Changing a nanobody against a bacterial archease domain-containing protein

The target, an archease domain-containing protein: MTRFRKPYRLITHTADLGMEVRGMNLPDLFAQAGWSFFDIMMEARRIDLRQERPIAVKAPDREALLVAWLGELLYLFESRQLVFGMFTIQSLTSHTIQALGRGELFDSEKHGLKLAVKAVTYHQLRIWQEKGIWKARVIFDL

The starting nanobody, numbered sequentially rather than by an antibody scheme: EVQLVESGGGLVQAGGSLRLSCVASGIDLGILGMAWYRQPPGNERDWVATIIRKRINYADSVKGRFTVSRDNAKNTLYLQMNSLEPEDTATYYCWDIINQIWGQGTLVTVSS

Folding the sequences together gives this model.
Amino acid sequence: MTRFRKPYRLITHTADLGMEVRGMNLPDLFAQAGWSFFDIMMEARRIDLRQERPIAVKAPDREALLVAWLGELLYLFESRQLVFGMFTIQSLTSHTIQALGRGELFDSEKHGLKLAVKAVTYHQLRIWQEKGIWKARVIFDL
Amino acid sequence: EVQLVESGGGLVQAGGSLRLSCVASGIDLGILGMAWYRQPPGNERDWVATIIRKRINYADSVKGRFTVSRDNAKNTLYLQMNSLEPEDTATYYCWDIINQIWGQGTLVTVSS
């Protein structure tokens, strides 16, 4: 059985489900978090990179920025049917992110909605470094 | 140590039914997220269904024909497959989403 290496693992806490995601640096962490977010909900490997969309988000600090980033991706999925298979982070500060998302329109037969996320929460939200690797913990409302 | 064992596969005629079982040891199925996947001959593993807590989602191709359930007393996850079609022929796997552990699979063959 071939095993793919993913940048995240699922975590549980009481009634909540979340992820711990990793990246080589902060921009990579946000890109991997975006990819992992879609992979939790669907088969992200089946998302074709047919179109490109700019995505810009602001927040008061880095942790809030991660929630706002994933919240914007959730919004684009819910409102525009857009799903993304790759992100290029153009700029990232402690308060802003500018990125290009590449993906396509959601197709339930192609992608499969494995899990619906209702909201990205601030519960136990954390970004940290561990042995030179950046990590984040994010809890979802289902 | 977490271990998953599928059973209940076999040969069935189109339109028929089968119930697959996935018996878990080392985990409590009532808390964890589980999934069913299938691998048609010569193809990639396809998602079939997910159960996380009380929420169940099905792939479009099986919706209305397949039903996931579980028996916490037996620590067993079930996949009831009705109105089977030849396209359902595959090795079926259960998967522990949190621990990322696969079972060994059980073969279902649907003849026309």

All structures here are predicted, and every effect on binding is computed from them rather than measured.

1. Binder N99, in CDR3, has no steady contact with the target. What does N99K do? The variant is a far poorer predicted binder than the starting design, which remains the incumbent. The nanobody can no longer be placed reliably on the target, a result the contacts do not explain.

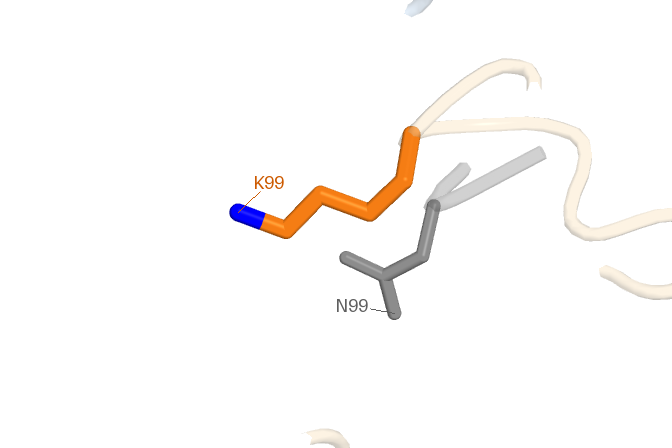
N99K, with the old side chain gray and the new one orange; target residues, blue in other close-ups, are too distant to be drawn. In every panel, a dashed line is a polar contact in that particular model; the discussion ignores those that don't recur across predictions.

2. In CDR2, binder N57 lies against target K114 and hydrogen-bonds to its backbone. How does N57F fare? It comes out behind in the prediction, with no dependable binding geometry, and is dropped. Phenylalanine is bulkier and its side chain cannot make that hydrogen bond, so a small polar residue probably suits this target loop better.

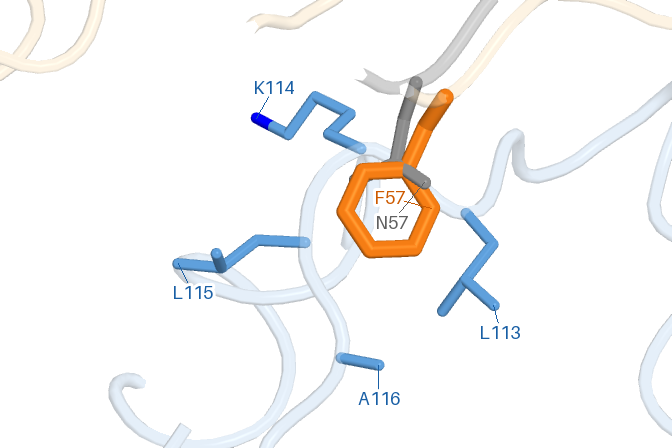
N57F beside target L113, K114, L115 and A116.

3. Does G30N matter, at a binder CDR1 position without lasting target contact? The prediction is about level, and the incumbent stays. N30 also finds no steady partner, suggesting that the position has room for a side chain but gains little from this one.

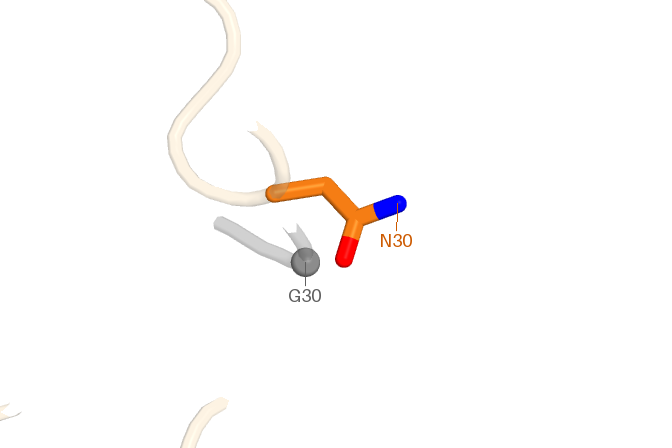
G30N, with no target residue near enough to show.

4. Binder K54, in CDR2, does not consistently touch the target. What follows from K54S? Predicted binding is essentially unchanged, and the change is not kept. S54 makes no steady contact either, and neighbouring binder R55 loses its packing against target L142 at no evident cost.

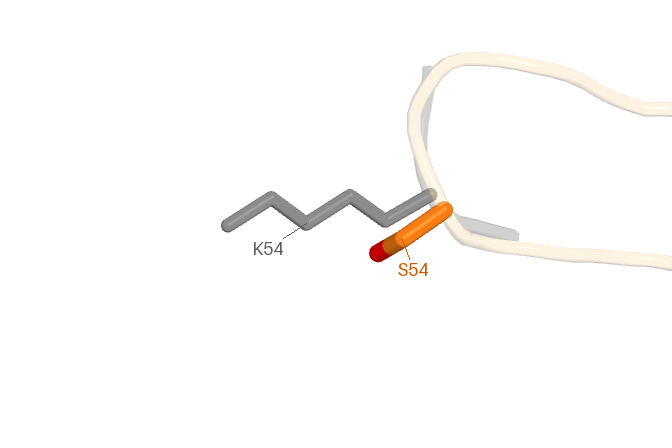
K54S, with no target residue in drawing range.

5. Binder R55, in CDR2, rests on target L142 and hydrogen-bonds to its backbone, while I98, in CDR3, meets target L10 and T12. What happens with R55K and I98L together? The variant is predicted to bind more weakly and is set aside. Its placement is uncertain. Lysine keeps arginine's charge but has less reach, and leucine branches differently from isoleucine, so either could disturb the fit.

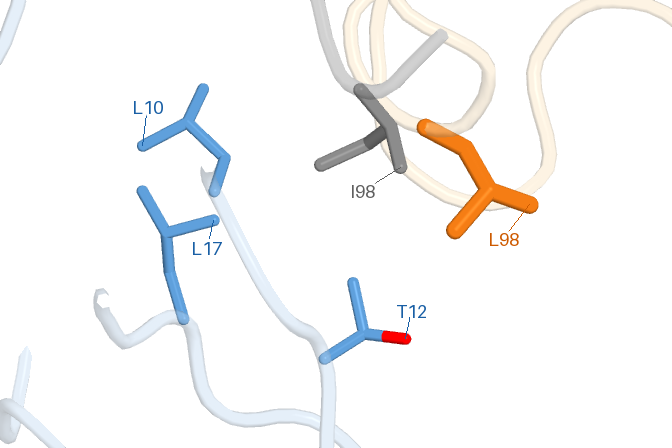
I98L near target L10, T12 and L17.

6. Binder I52, in CDR2, contacts target L115, binder R55 holds target L142, and Q100, in CDR3, grazes target R3 and Y8. How do I52Y, R55V and Q100W compare with the incumbent? They come out far behind in the prediction and are discarded. No reliable complex emerges. Tyrosine may crowd target L115, and valine cannot supply arginine's hydrogen bond, but the three effects cannot be separated.

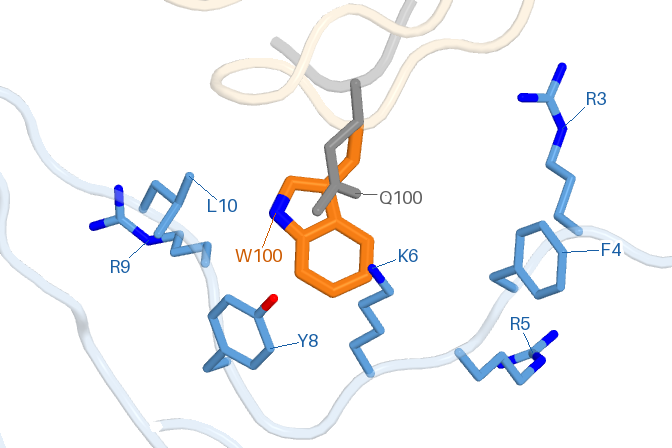
Q100W among target residues including R3, K6, Y8 and R9.

7. Binder G33, in CDR1, has no steady partner, and binder Q100 only brushes target R3 and Y8. What about G33Y with Q100E? This is a better predicted binder and becomes the incumbent. Y33 settles against T12 and L17 in the target's strands, while E100 lightly touches target Y8 and R9. The ring plausibly fills space that glycine leaves empty, and glutamate may complement the charge of R9, though neither change is tested alone.

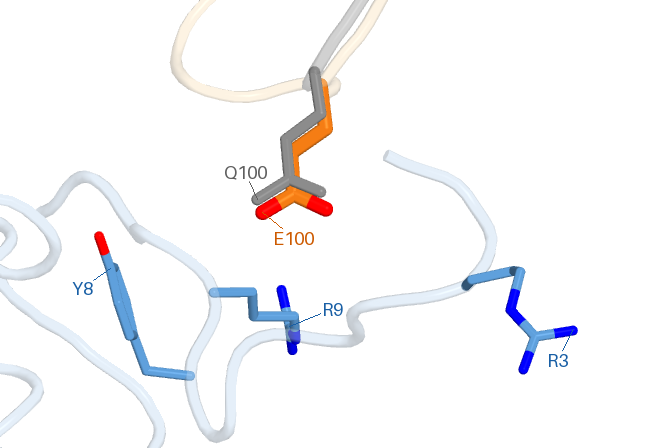
Q100E with target R3, Y8 and R9.

8. In the incumbent, CDR1 residue L29 touches target T12, binder N57 lies against target K114, and binder I98 meets target L10 and T12. What do L29P, N57F and I98G do together? The variant is predicted to bind far more weakly and is dropped. It has no trustworthy docked position. N57F is already unfavorable alone in variant 2; in addition, glycine removes a nonpolar side chain and proline may distort CDR1.

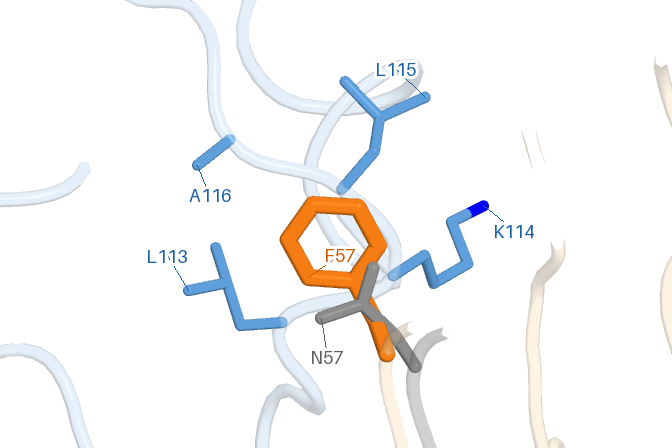
N57F alongside target L113 through A116.

9. Binder N57 sits against target K114. How does N57D, which adds a negative charge at nearly the same size, turn out? It is a far poorer predicted binder, so N57 stays. The complex is too uncertain to show contacts. One might expect a salt bridge to the lysine, but the starting design's hydrogen bond goes to its backbone. Aspartate lacks asparagine's side-chain donor, and its charge may be costly to bury there.

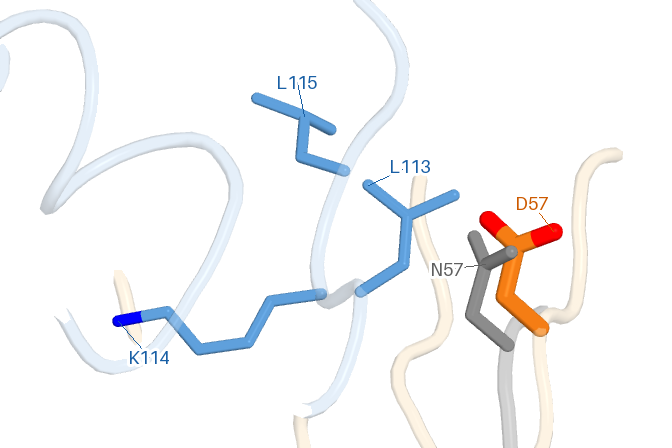
N57D next to target L113, K114 and L115.

10. Binder Y33 covers target T12 and L17, CDR2 residue R53 leans on target A15, and binder E100 skims target Y8 and R9. Where do Y33H, R53S and E100Q leave the design? It falls behind in the prediction, and the incumbent stands. H33 only grazes T12 and L17, S53 has no steady contact, and Q100 brushes target Y8, R9 and L10. Binder D46 gains a salt bridge to target R45, but thinner packing from the smaller side chains may outweigh it.

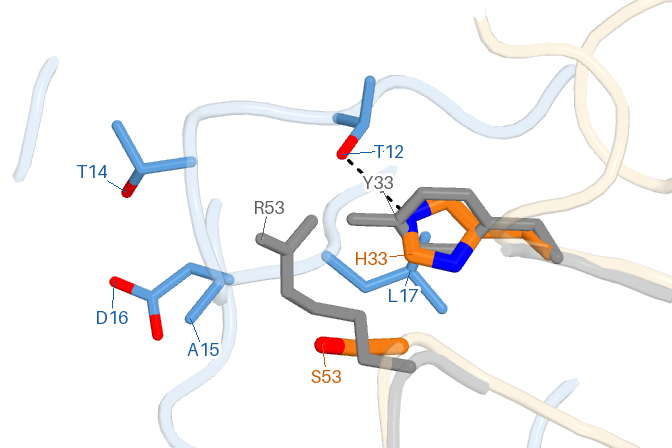
Y33H and R53S with target T12, T14, A15, D16 and L17.

11. Binder R55 packs against target L142 and bonds to its backbone, CDR3 residue I97 touches target L10, and binder E100 just reaches target Y8 and R9. What results from R55M, I97Y and E100W? The variant is predicted to bind more weakly and is not kept. Yet M55 contacts target L115 and L142, Y97 retains L10, and W100 lies against target K6, Y8 and R9. Binder Y37, D46 and R53 also gain interactions with target E43, R45 and H13, respectively. Losing the hydrogen bond at position 55 is one possible cost; added contact alone does not ensure a better prediction.

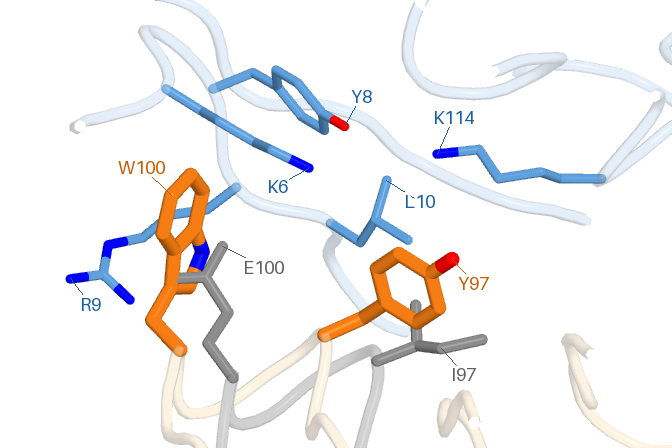
E100W and I97Y with target K6, Y8, R9, L10 and K114.

12. Binder I97 rests against target L10. Does I97L, which only moves a branch point, make a difference? It comes out ahead in the prediction and becomes the incumbent. L97 touches the same residue, so the contacts do not explain the gain, though leucine's shape may fit this strand more comfortably.

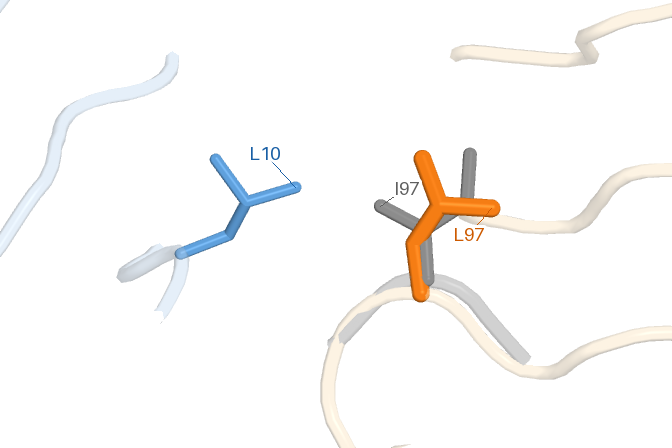
I97L beside target L10.

13. Binder K54 still lacks a steady partner. How does K54S behave in the new incumbent? Predicted binding is about the same, and K54 stays. Serine again makes no lasting contact, which suggests that this side chain contributes little to the interface.

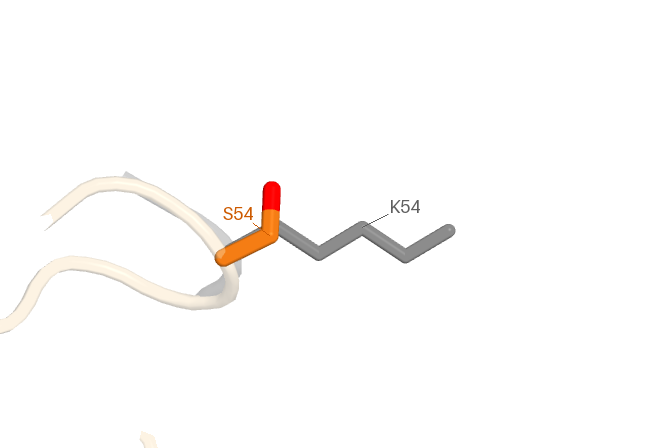
K54S, with no target residue close enough to appear.

14. And what of G30N in this incumbent, where binder G30 still has no regular target contact? The two designs are roughly tied in the prediction, so the change is not adopted. As in variant 3, asparagine seems to be tolerated without engaging the target.

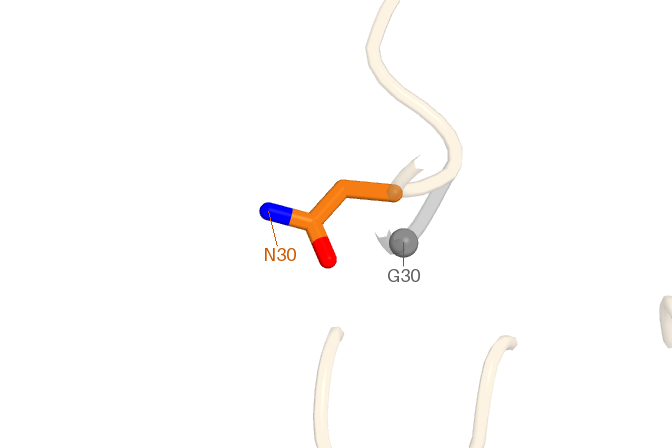
G30N, with no nearby target residue to draw.

15. Binder I52 meets target L115, and binder L97 meets target L10. What is the effect of I52L with L97P? The prediction hardly moves, and the incumbent remains. L52 keeps its contact with L115, P97 only brushes L10, and binder Y33 loses its packing against target T12. Either these losses cost little or L52 offsets them; the pair cannot tell us which.

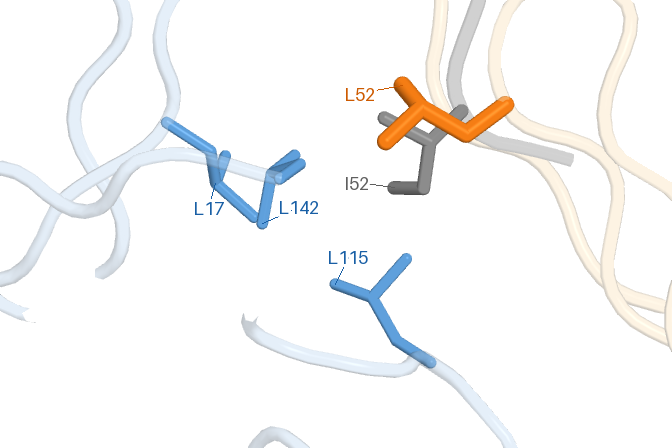
I52L among target L17, L115 and L142.

16. Binder G30 and N99 have no steady contacts, while binder I52 lies against target L115. How do G30N, I52V and N99K fare together? The variant is predicted to bind more tightly, and all three changes pass into the incumbent. V52 still touches L115, and N30 and K99 have no steady partners. The smaller valine might fit better, but no variant isolates it. N99K alone is strongly unfavorable in variant 1, so its effect appears to depend on the surrounding sequence in a way the contacts do not reveal.

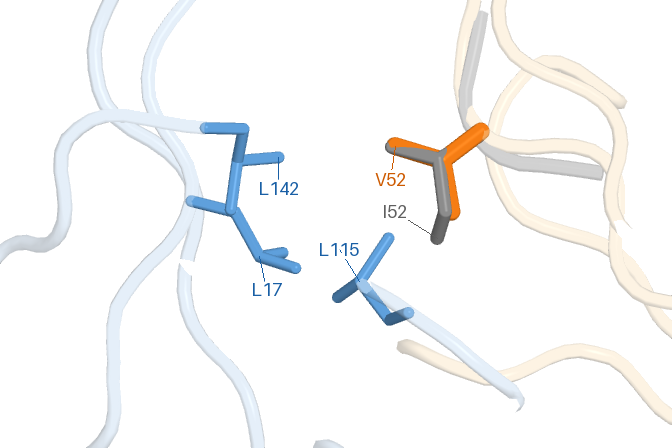
I52V among target L17, L115 and L142.

17. Binder Y33 lies over target T12 and L17, and binder L97 against target L10. What happens with Y33G and L97A? The variant comes out far behind in the prediction, and the incumbent holds. No reliable arrangement of the two proteins remains. Both changes strip away side-chain bulk facing the target's strands, a likely cause, although their separate shares are unknown.

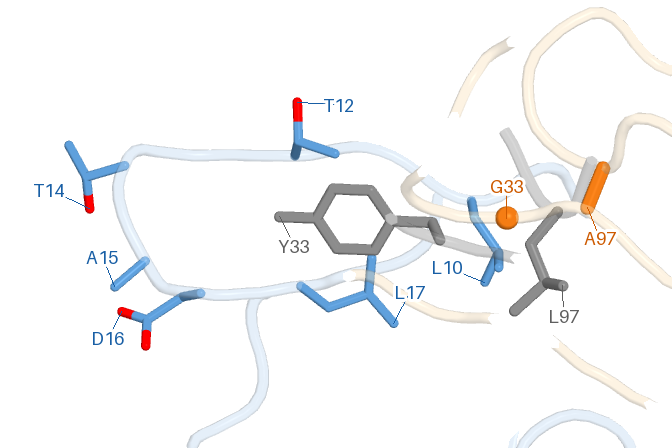
Y33G and L97A with target residues including L10, T12 and L17.

The best design overall is variant 16, a far better predicted binder than the start, with a confidently modelled interface. It carries G30N, G33Y, I52V, I97L, N99K and Q100E.

Its sequence: EVQLVESGGGLVQAGGSLRLSCVASGIDLNILYMAWYRQPPGNERDWVATIVRKRINYADSVKGRFTVSRDNAKNTLYLQMNSLEPEDTATYYCWDLIKEIWGQGTLVTVSS

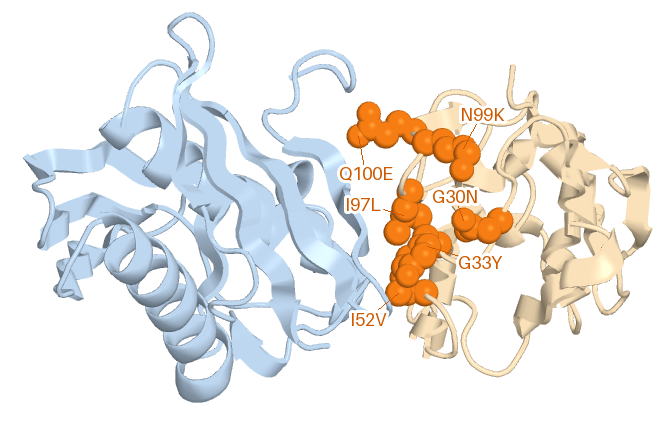
The final complex, with the target pale blue, the binder pale orange and the side chains that differ from the start as orange spheres.

The predictions favor a binder that covers target L10, T12 and L17 with well-fitted, largely nonpolar side chains: tyrosine at 33, leucine at 97 and isoleucine at 98. In CDR2, they favor an aliphatic residue such as valine at 52 against target L115, neutral asparagine at 57 beside target K114, and arginines at 53 and 55, reaching target A15 and the backbone of L142. Of these preferences, only those at 57 and 97 rest on single changes.

The framework also carries much of the modelled interface, though no variant tests it. Binder E44 and D46 form salt bridges with target R45 and R46, respectively, and binder R45 makes a backbone hydrogen bond to target R45. Binder Y37 hydrogen-bonds to target E43, binder W47 lies across target E43 and G112 to K114, and binder D60 bonds to target S108 and E109.

The predictions argue against phenylalanine or aspartate at binder position 57 and against shrinking 33 and 97 together. Every combination that replaces binder R55 or I98 also falls behind. Binder positions 30 and 54 tolerate the small polar residues tried, but position 99 shows that even a residue without steady target contact needs checking in each new sequence.